A tyrosine set between two glycines marks one end of the binding site on this target, the bacterial ascorbate-specific phosphotransferase enzyme IIB component. Its loop leads into a helix that begins largely hydrophobic and ends rich in lysines.

The target sequence is: MKTKVNILFVCGYGVGSSVMLQSVVQKALKKYSFEFEMEHTAAGEVGGFTGWADIYAISKKLIDVVSLDAGHGQYLIPIENIMDGETIGRQINEVVEAHFPEIISRT

The starting design, an 87-residue minibinder, is: SNPYLDRFVELQVQLQDLLESIESDEDEERLSRLIEESVSTVRDFLIKNGLIKPGDNVEFEDMFEMFFKALGYSQREFERMINRLRQ

Structure prediction before any mutation:
């Protein structure tokens, strides 16, 4: 039974901007009622995560250059502002509510 | 060596370490401070070098790109600096 959502972050400057992005999203997701795991990667390495990722959160600057089959059970969120953790967190929660309701706390 | 780059790299190491062990409200407060200081370090560099003006409303991803372009560092070089300090 799936117990958490796996979130892959993709932005243009690898570790540096991905760490900042993960930091703001980690803070924003604290108020929601689901378990998650976060990883980051460069645009050219996204293919290595297709067996793991449920949600691809990708900088809008990279959307057109990432080749990704996000059809069955995988979802893509374009990120407008990587420092806007509140908006990104809300978008992630909307995906979870719509497509992964089984991982939302039921107690 | 560039003191802004050195400081930014140091902050990124602290952020990565914190993200791996974050548990408490104190950890969340520290996360917020490290994020704010990281942004301020990049912004201060860009202002001092005339690449943006105080009060310019520039997204962090764009400021980050300007920062590394001005310093002449690639993503790989930056990752190597981070990894070296975390060992």
């Amino acid at each position: 039974m799936k117990t958490k959502v796996n979130i892959l972050f993709v932005c243009g400057y690898g570790v540096g901007s991905s760490v900042m992005l993960q930091s703001v999203v980690q803070k924003a997701l604290k108020k929601y009622s689901f378990e998650f795991e976060m990883e980051h990667t460069a645009a050219g390495e996204v293919g290595g995560f297709t067996g793991w990722a449920d949600i691809y959160a990708i900088s809008k600057k990279l959307i057109d250059v990432v080749s990704l089959d996000a059809g069955h059970g995988q979802y893509l969120i374009p990120i407008e502002n990587i420092m806007d953790g509140e908006t990104i967190g809300r978008q992630i929660n909307e995906v979870v509510e719509a497509h992964f309701p089984e991982i939302i706390s039921r107690t | 060596s560039n003191p802004y780059l050195d400081r930014f790299v140091e902050l990124q190491v602290q952020l990565q370490d914190l993200l791996e062990s974050i548990e408490s409200d104190e950890d969340e407060e520290r996360l917020s401070r490290l994020i704010e200081e990281s942004v301020s370090t990049v912004r201060d560099f860009l202002i001092k070098n005339g690449l943006i003006k105080p009060g310019d409303n520039v997204e962090f991803e764009d400021m980050f790109e300007m920062f590394f372009k001005a310093l002449g560092y690639s993503q790989r070089e930056f990752e190597r600096m981070i990894n070296r300090l975390r060992q």

All structures and binding effects here are computed, and none is measured. Every mutation is in the binder, and each variant is built on the current lead and compared with it.

Binder loop residue Y73 has no lasting target contact, while I82 in helix 4 rests on target V15. Is Y73V+I82F predicted to improve on the start? Yes, by a wide margin, and it becomes the current lead. F82 covers both V15 and V19 of the target, and V73 stays off the interface. The larger ring plausibly fits this hydrophobic patch better, though neither mutation is tested alone.

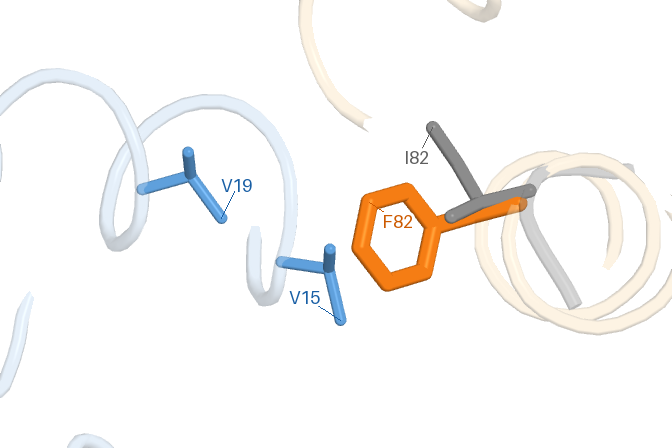
I82F beside target V15 and V19, with the old side chain gray, the new one orange and target residues blue. Throughout, dashed lines are the polar contacts of just the one model drawn; only those that persist from model to model count as bonds in the text.

Binder L15 in helix 1 also lies against target V19. Is L15R tolerated without loss of affinity? No, predicted affinity falls sharply. The variant cannot be placed reliably on the target, perhaps because a charge is costly to bury among hydrophobic side chains.

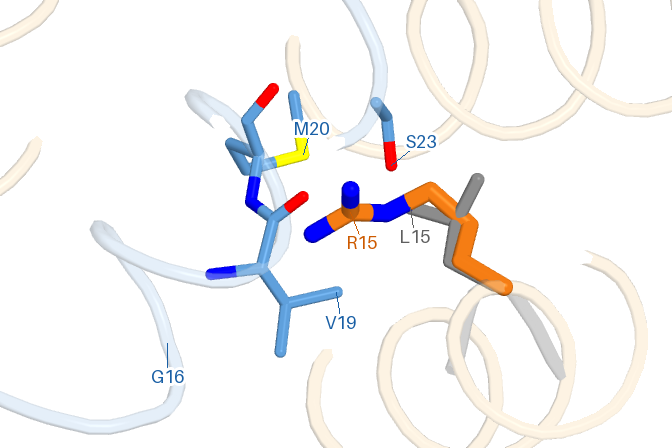
L15R laid onto the earlier pose, with target G16, V19, M20 and S23.

Binder Q16 in helix 1 grazes target V19 and H40, and K69 in helix 3 has no steady partner. In what direction, if any, would Q16E+K69N move binding? It is predicted to stay put, so the current lead stands. E16 hydrogen-bonds to target H40, but an exposed bond may gain little over bonding to water.

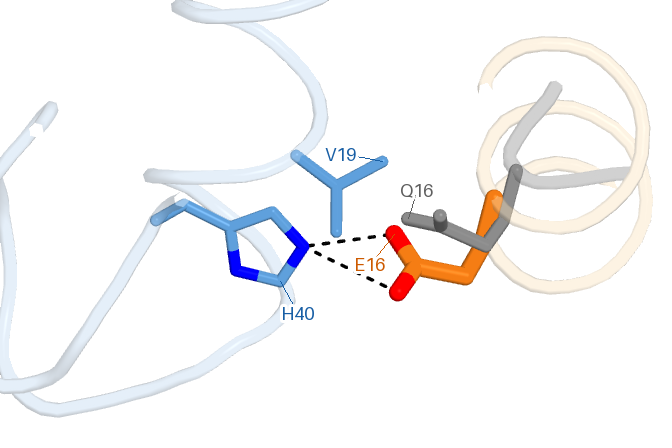
Q16E with target V19 and H40.

Binder I35 in helix 2 sits against target S23 and V24, whereas Q16 only skims the surface. Would Q16S+I35Y tighten or loosen the grip? It is predicted to loosen it greatly, leaving no dependable bound arrangement. Tyrosine may be too bulky against the target helix, although Q16S could contribute.

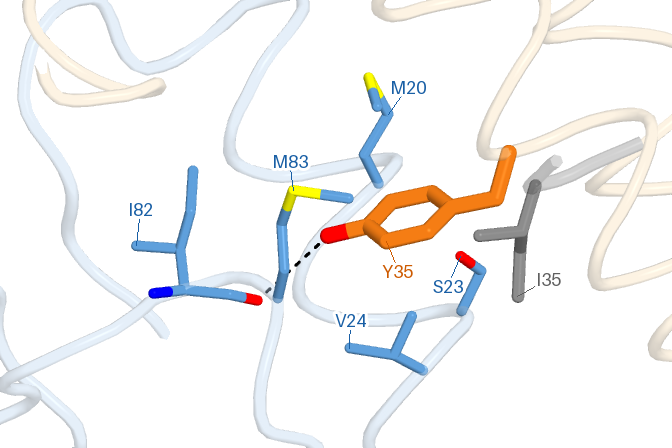
I35Y with target M20, S23, V24, I82 and M83.

Binder loop residue E59 brushes target K60 and E80, and F78 in helix 4 covers target V15 and G16. Is E59D+F78Y likely to strengthen binding? No, it is computed to be about neutral. D59 forms a salt bridge with target K61, Y78 keeps the ring's contacts, and binder E61 gains a hydrogen bond to the target G12 backbone. These extra polar contacts bring no evident benefit.

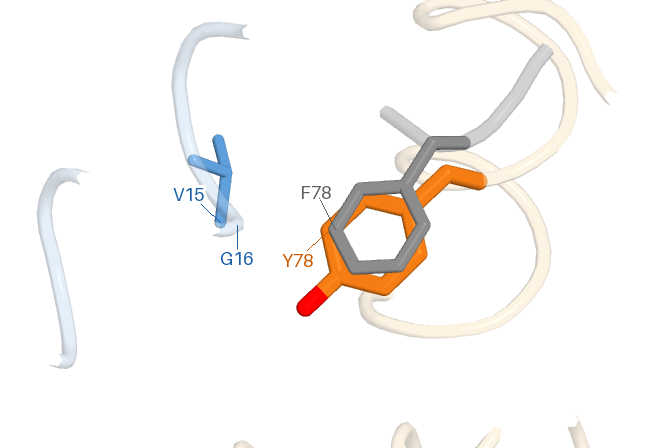
F78Y with target V15 and G16.

Binder L31 in helix 2 lies across target S23, Q26 and K27. Is L31R predicted to improve on the current lead? No, the two are roughly equal. R31 still meets target S23 and K27 but brings its positive charge near target K30. A new salt bridge from binder E28 to that lysine may offset the repulsion.

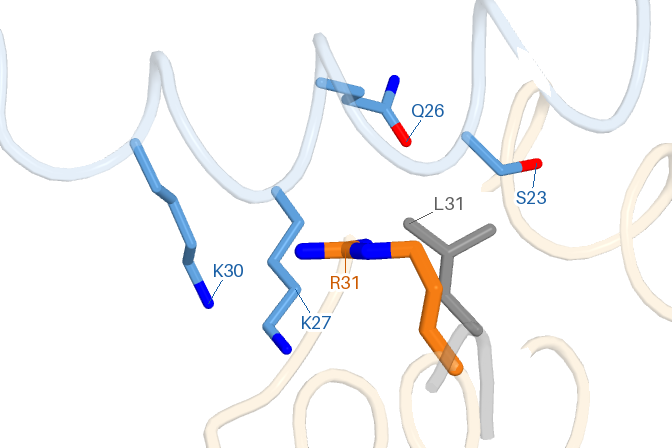
L31R with target S23, Q26, K27 and K30.

Binder D62 in helix 3 forms a salt bridge with target K61. Is D62E tolerated? Yes, with predicted affinity essentially unchanged. The longer E62 loses the bridge, which suggests that this pairing contributes little.

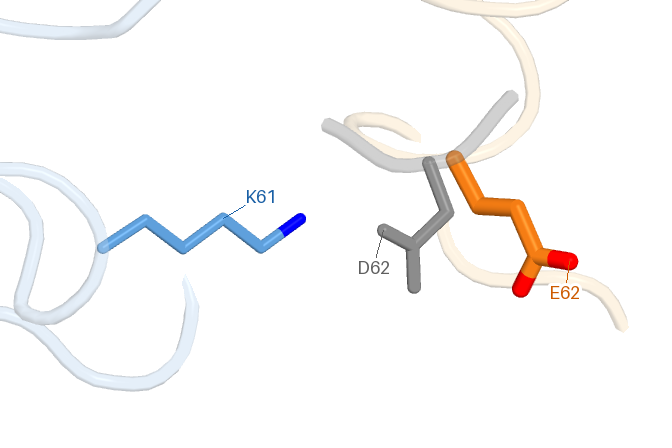
D62E with target K61.

Binder E59 only just reaches target K60 and E80. Which way would E59D alone move binding? Neither way, by prediction. D59 again pairs with target K61, and the cost of stripping water from both charges may cancel their attraction.

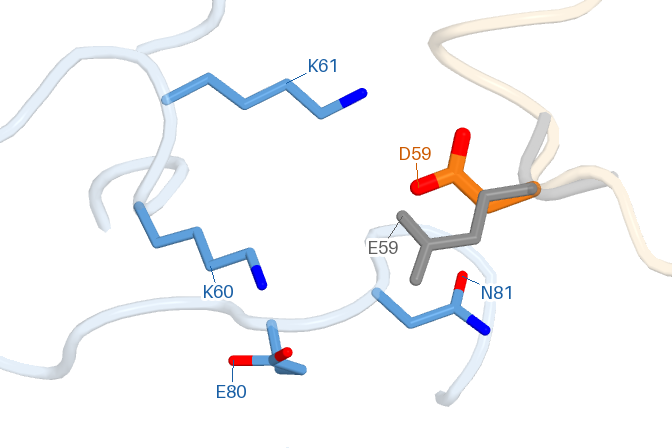
E59D with target K60, K61, E80 and N81.

Binder S32 in helix 2 hydrogen-bonds to target K27, and Q75 in helix 4 nestles against target Y13 and G14. Would S32Y+Q75Y tighten or loosen the grip? The modelled grip is far looser, and no reliable complex emerges. Either ring might crowd a spot suited to a slimmer polar side chain, but their effects cannot be separated.

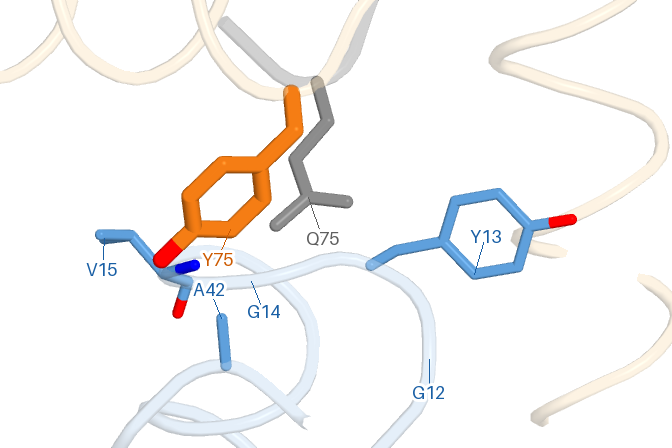
Q75Y laid onto the earlier pose, with target G12, Y13, G14, V15 and A42.

Binder F82 spans target V15 and V19. Is F82E likely to strengthen binding? No, it is predicted to weaken it. E82 leaves both valines and merely grazes target G16, supporting the idea that this patch needs a hydrophobic partner.

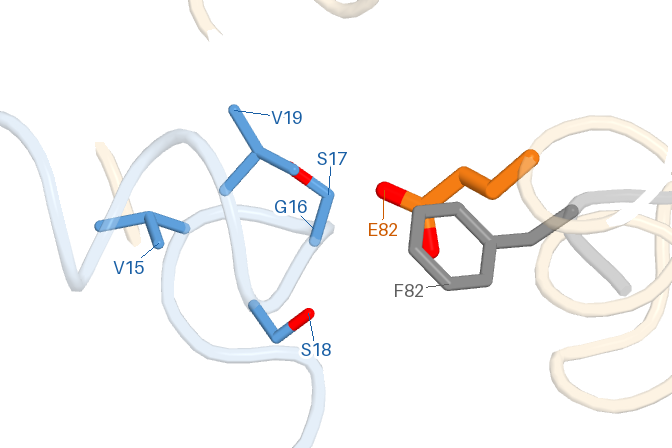
F82E with target V15, G16, S17, S18 and V19.

Binder F78 rests on target V15 and G16. Is F78Y alone a predicted improvement? No, it is about level with the current lead. Y78 touches the same residues, so the ring probably does the work and the hydroxyl is simply accommodated.

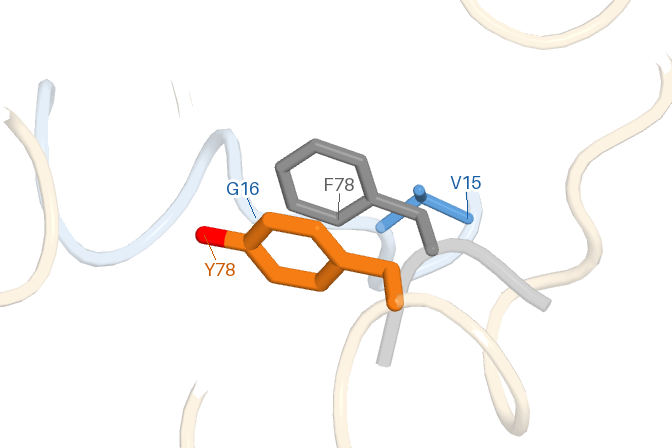
F78Y beside target V15 and G16.

Binder L31 contacts target S23, Q26 and K27. Is L31F tolerated without loss of affinity? Yes, computed affinity holds steady, though the binder shifts. F31 meets target S23, V24 and K27, and binder F8 reaches target G16 and M20, while binder L15, L19 and I22 each lose a contact. The gains and losses appear to balance, and the current lead stays.

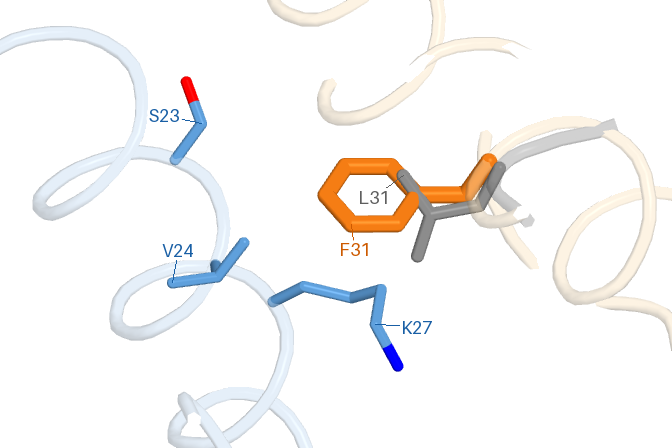
L31F with target S23, V24 and K27, the old binder laid onto the new pose.

Binder E61 in helix 3 hydrogen-bonds to target S59 and leans on target K61 and I82. In what direction would E61N move binding? Steeply downward, by prediction. N61 makes only glancing contact with those residues and target S17. Shorter and uncharged, it probably lacks both the reach for the hydrogen bond and the attraction to the lysine.

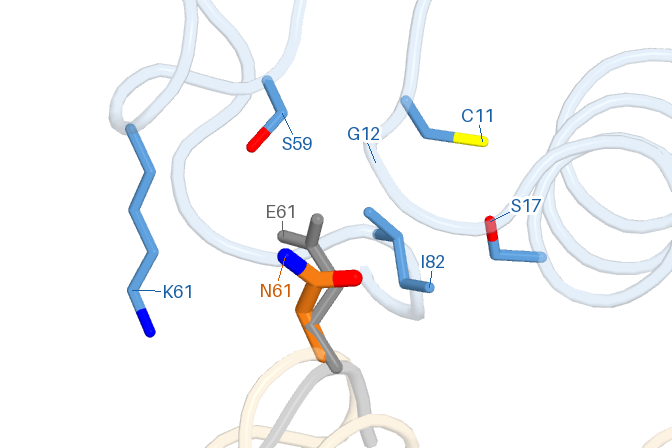
E61N with target C11, G12, S17, S59, K61 and I82.

Binder L15 touches target V19, and binder I35 touches target S23 and V24. Would L15M+I35S tighten or loosen the grip? It is expected to loosen it. M15 keeps target V19 and adds M20, but S35 scarcely reaches target M20, S23 and M83. Lost packing at position 35 is the likelier cause, though the pair does not isolate it.

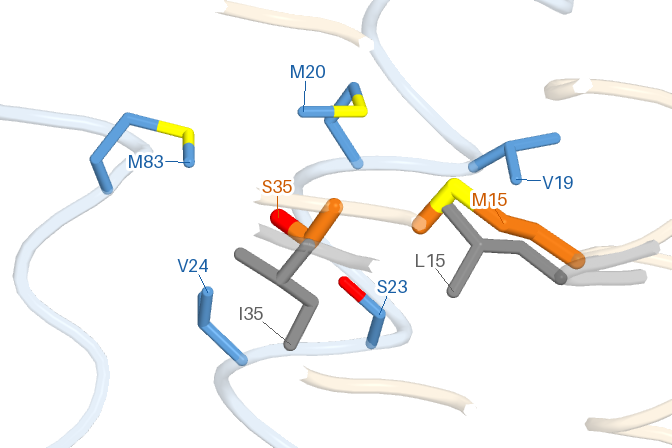
L15M+I35S with target V19, M20, S23, V24 and M83.

Binder Q16 sits at the fringe of target V19 and H40. Is Q16E alone likely to strengthen binding? No, the prediction is about neutral. The hydrogen bond to target H40 appears again, so K69N was probably not masking a benefit earlier.

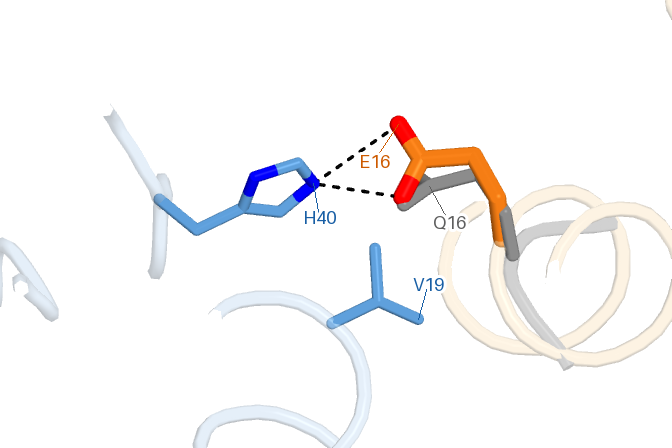
Q16E beside target V19 and H40.

Binder E28 in helix 2 lies against target K30. Is E28Y predicted to improve on the current lead? Yes, and this variant takes its place. Y28 hydrogen-bonds to target Q26 and spreads over Q26, K27 and K30. Its ring likely suits the nonpolar stems of these long side chains while retaining a polar tip.

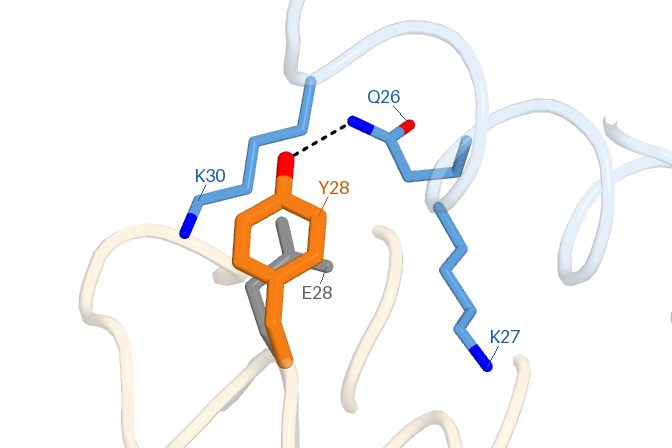
E28Y with target Q26, K27 and K30.

Binder F68 in helix 3 only brushes target Y13 in the current lead. Is F68M tolerated without loss of affinity? Yes, predicted affinity even improves, and the mutation is carried forward. M68 has no lasting target contact, so the contacts do not explain the gain.

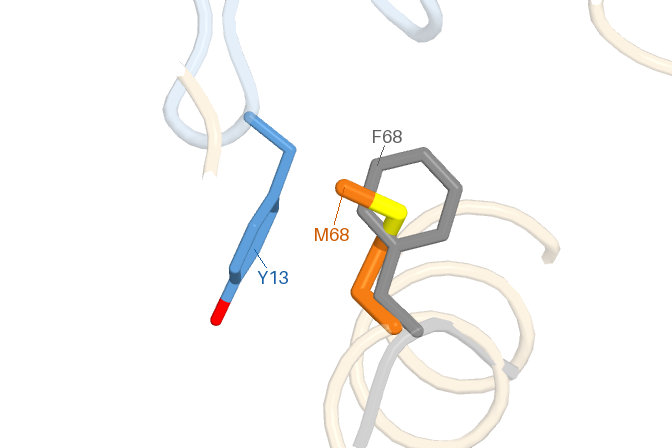
F68M with target Y13.

Binder Y28 engages target Q26, K27 and K30, while R30, also in helix 2, has no steady target partner. Which way would Y28M+R30E move binding? Downward, by prediction. M28 keeps target K27 and K30 but loses Q26 and its hydrogen bond. That loss may explain the decline, although R30E could share in it.

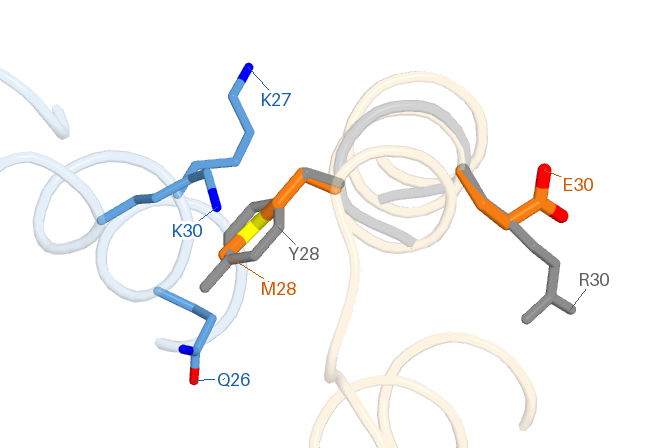
Y28M+R30E with target Q26, K27 and K30.

The best design overall carries E28Y+F68M+Y73V+I82F and is predicted to bind far better than the start, with a confidently modelled interface.

Its sequence is: SNPYLDRFVELQVQLQDLLESIESDEDYERLSRLIEESVSTVRDFLIKNGLIKPGDNVEFEDMFEMFMKALGVSQREFERMFNRLRQ

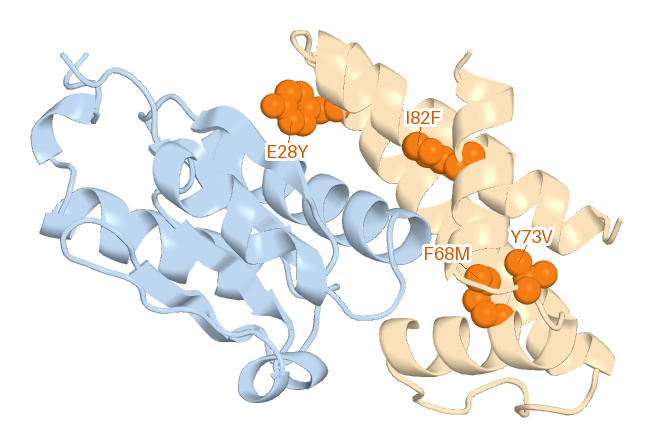
The whole final complex, target pale blue and binder pale orange, with side chains that differ from the start as orange spheres.

The predictions favor a binder that covers the start of the target helix with hydrophobic side chains. Phenylalanine at binder position 82 spans target V15 and V19, supported by leucine at 15 and either phenylalanine or tyrosine at 78. Charge fares poorly here, whether as arginine at 15 or glutamate at 82. Against target S23 and V24, isoleucine appears well sized for binder position 35, though its larger and smaller replacements each come with a second mutation. Binder position 31 is more forgiving, accepting leucine, arginine or phenylalanine.

The favored polar contacts combine a hydrogen bond with packing, as binder E61 does at target S59 and binder Y28 does at target Q26. Salt bridges from binder positions 59 and 62, and a hydrogen bond from 16, make little predicted difference. Methionine is preferred to phenylalanine at binder position 68, for reasons that remain unclear. The predictions argue against trading binder E61 for a short neutral side chain, and against replacing binder S32 and Q75 together with bulky rings.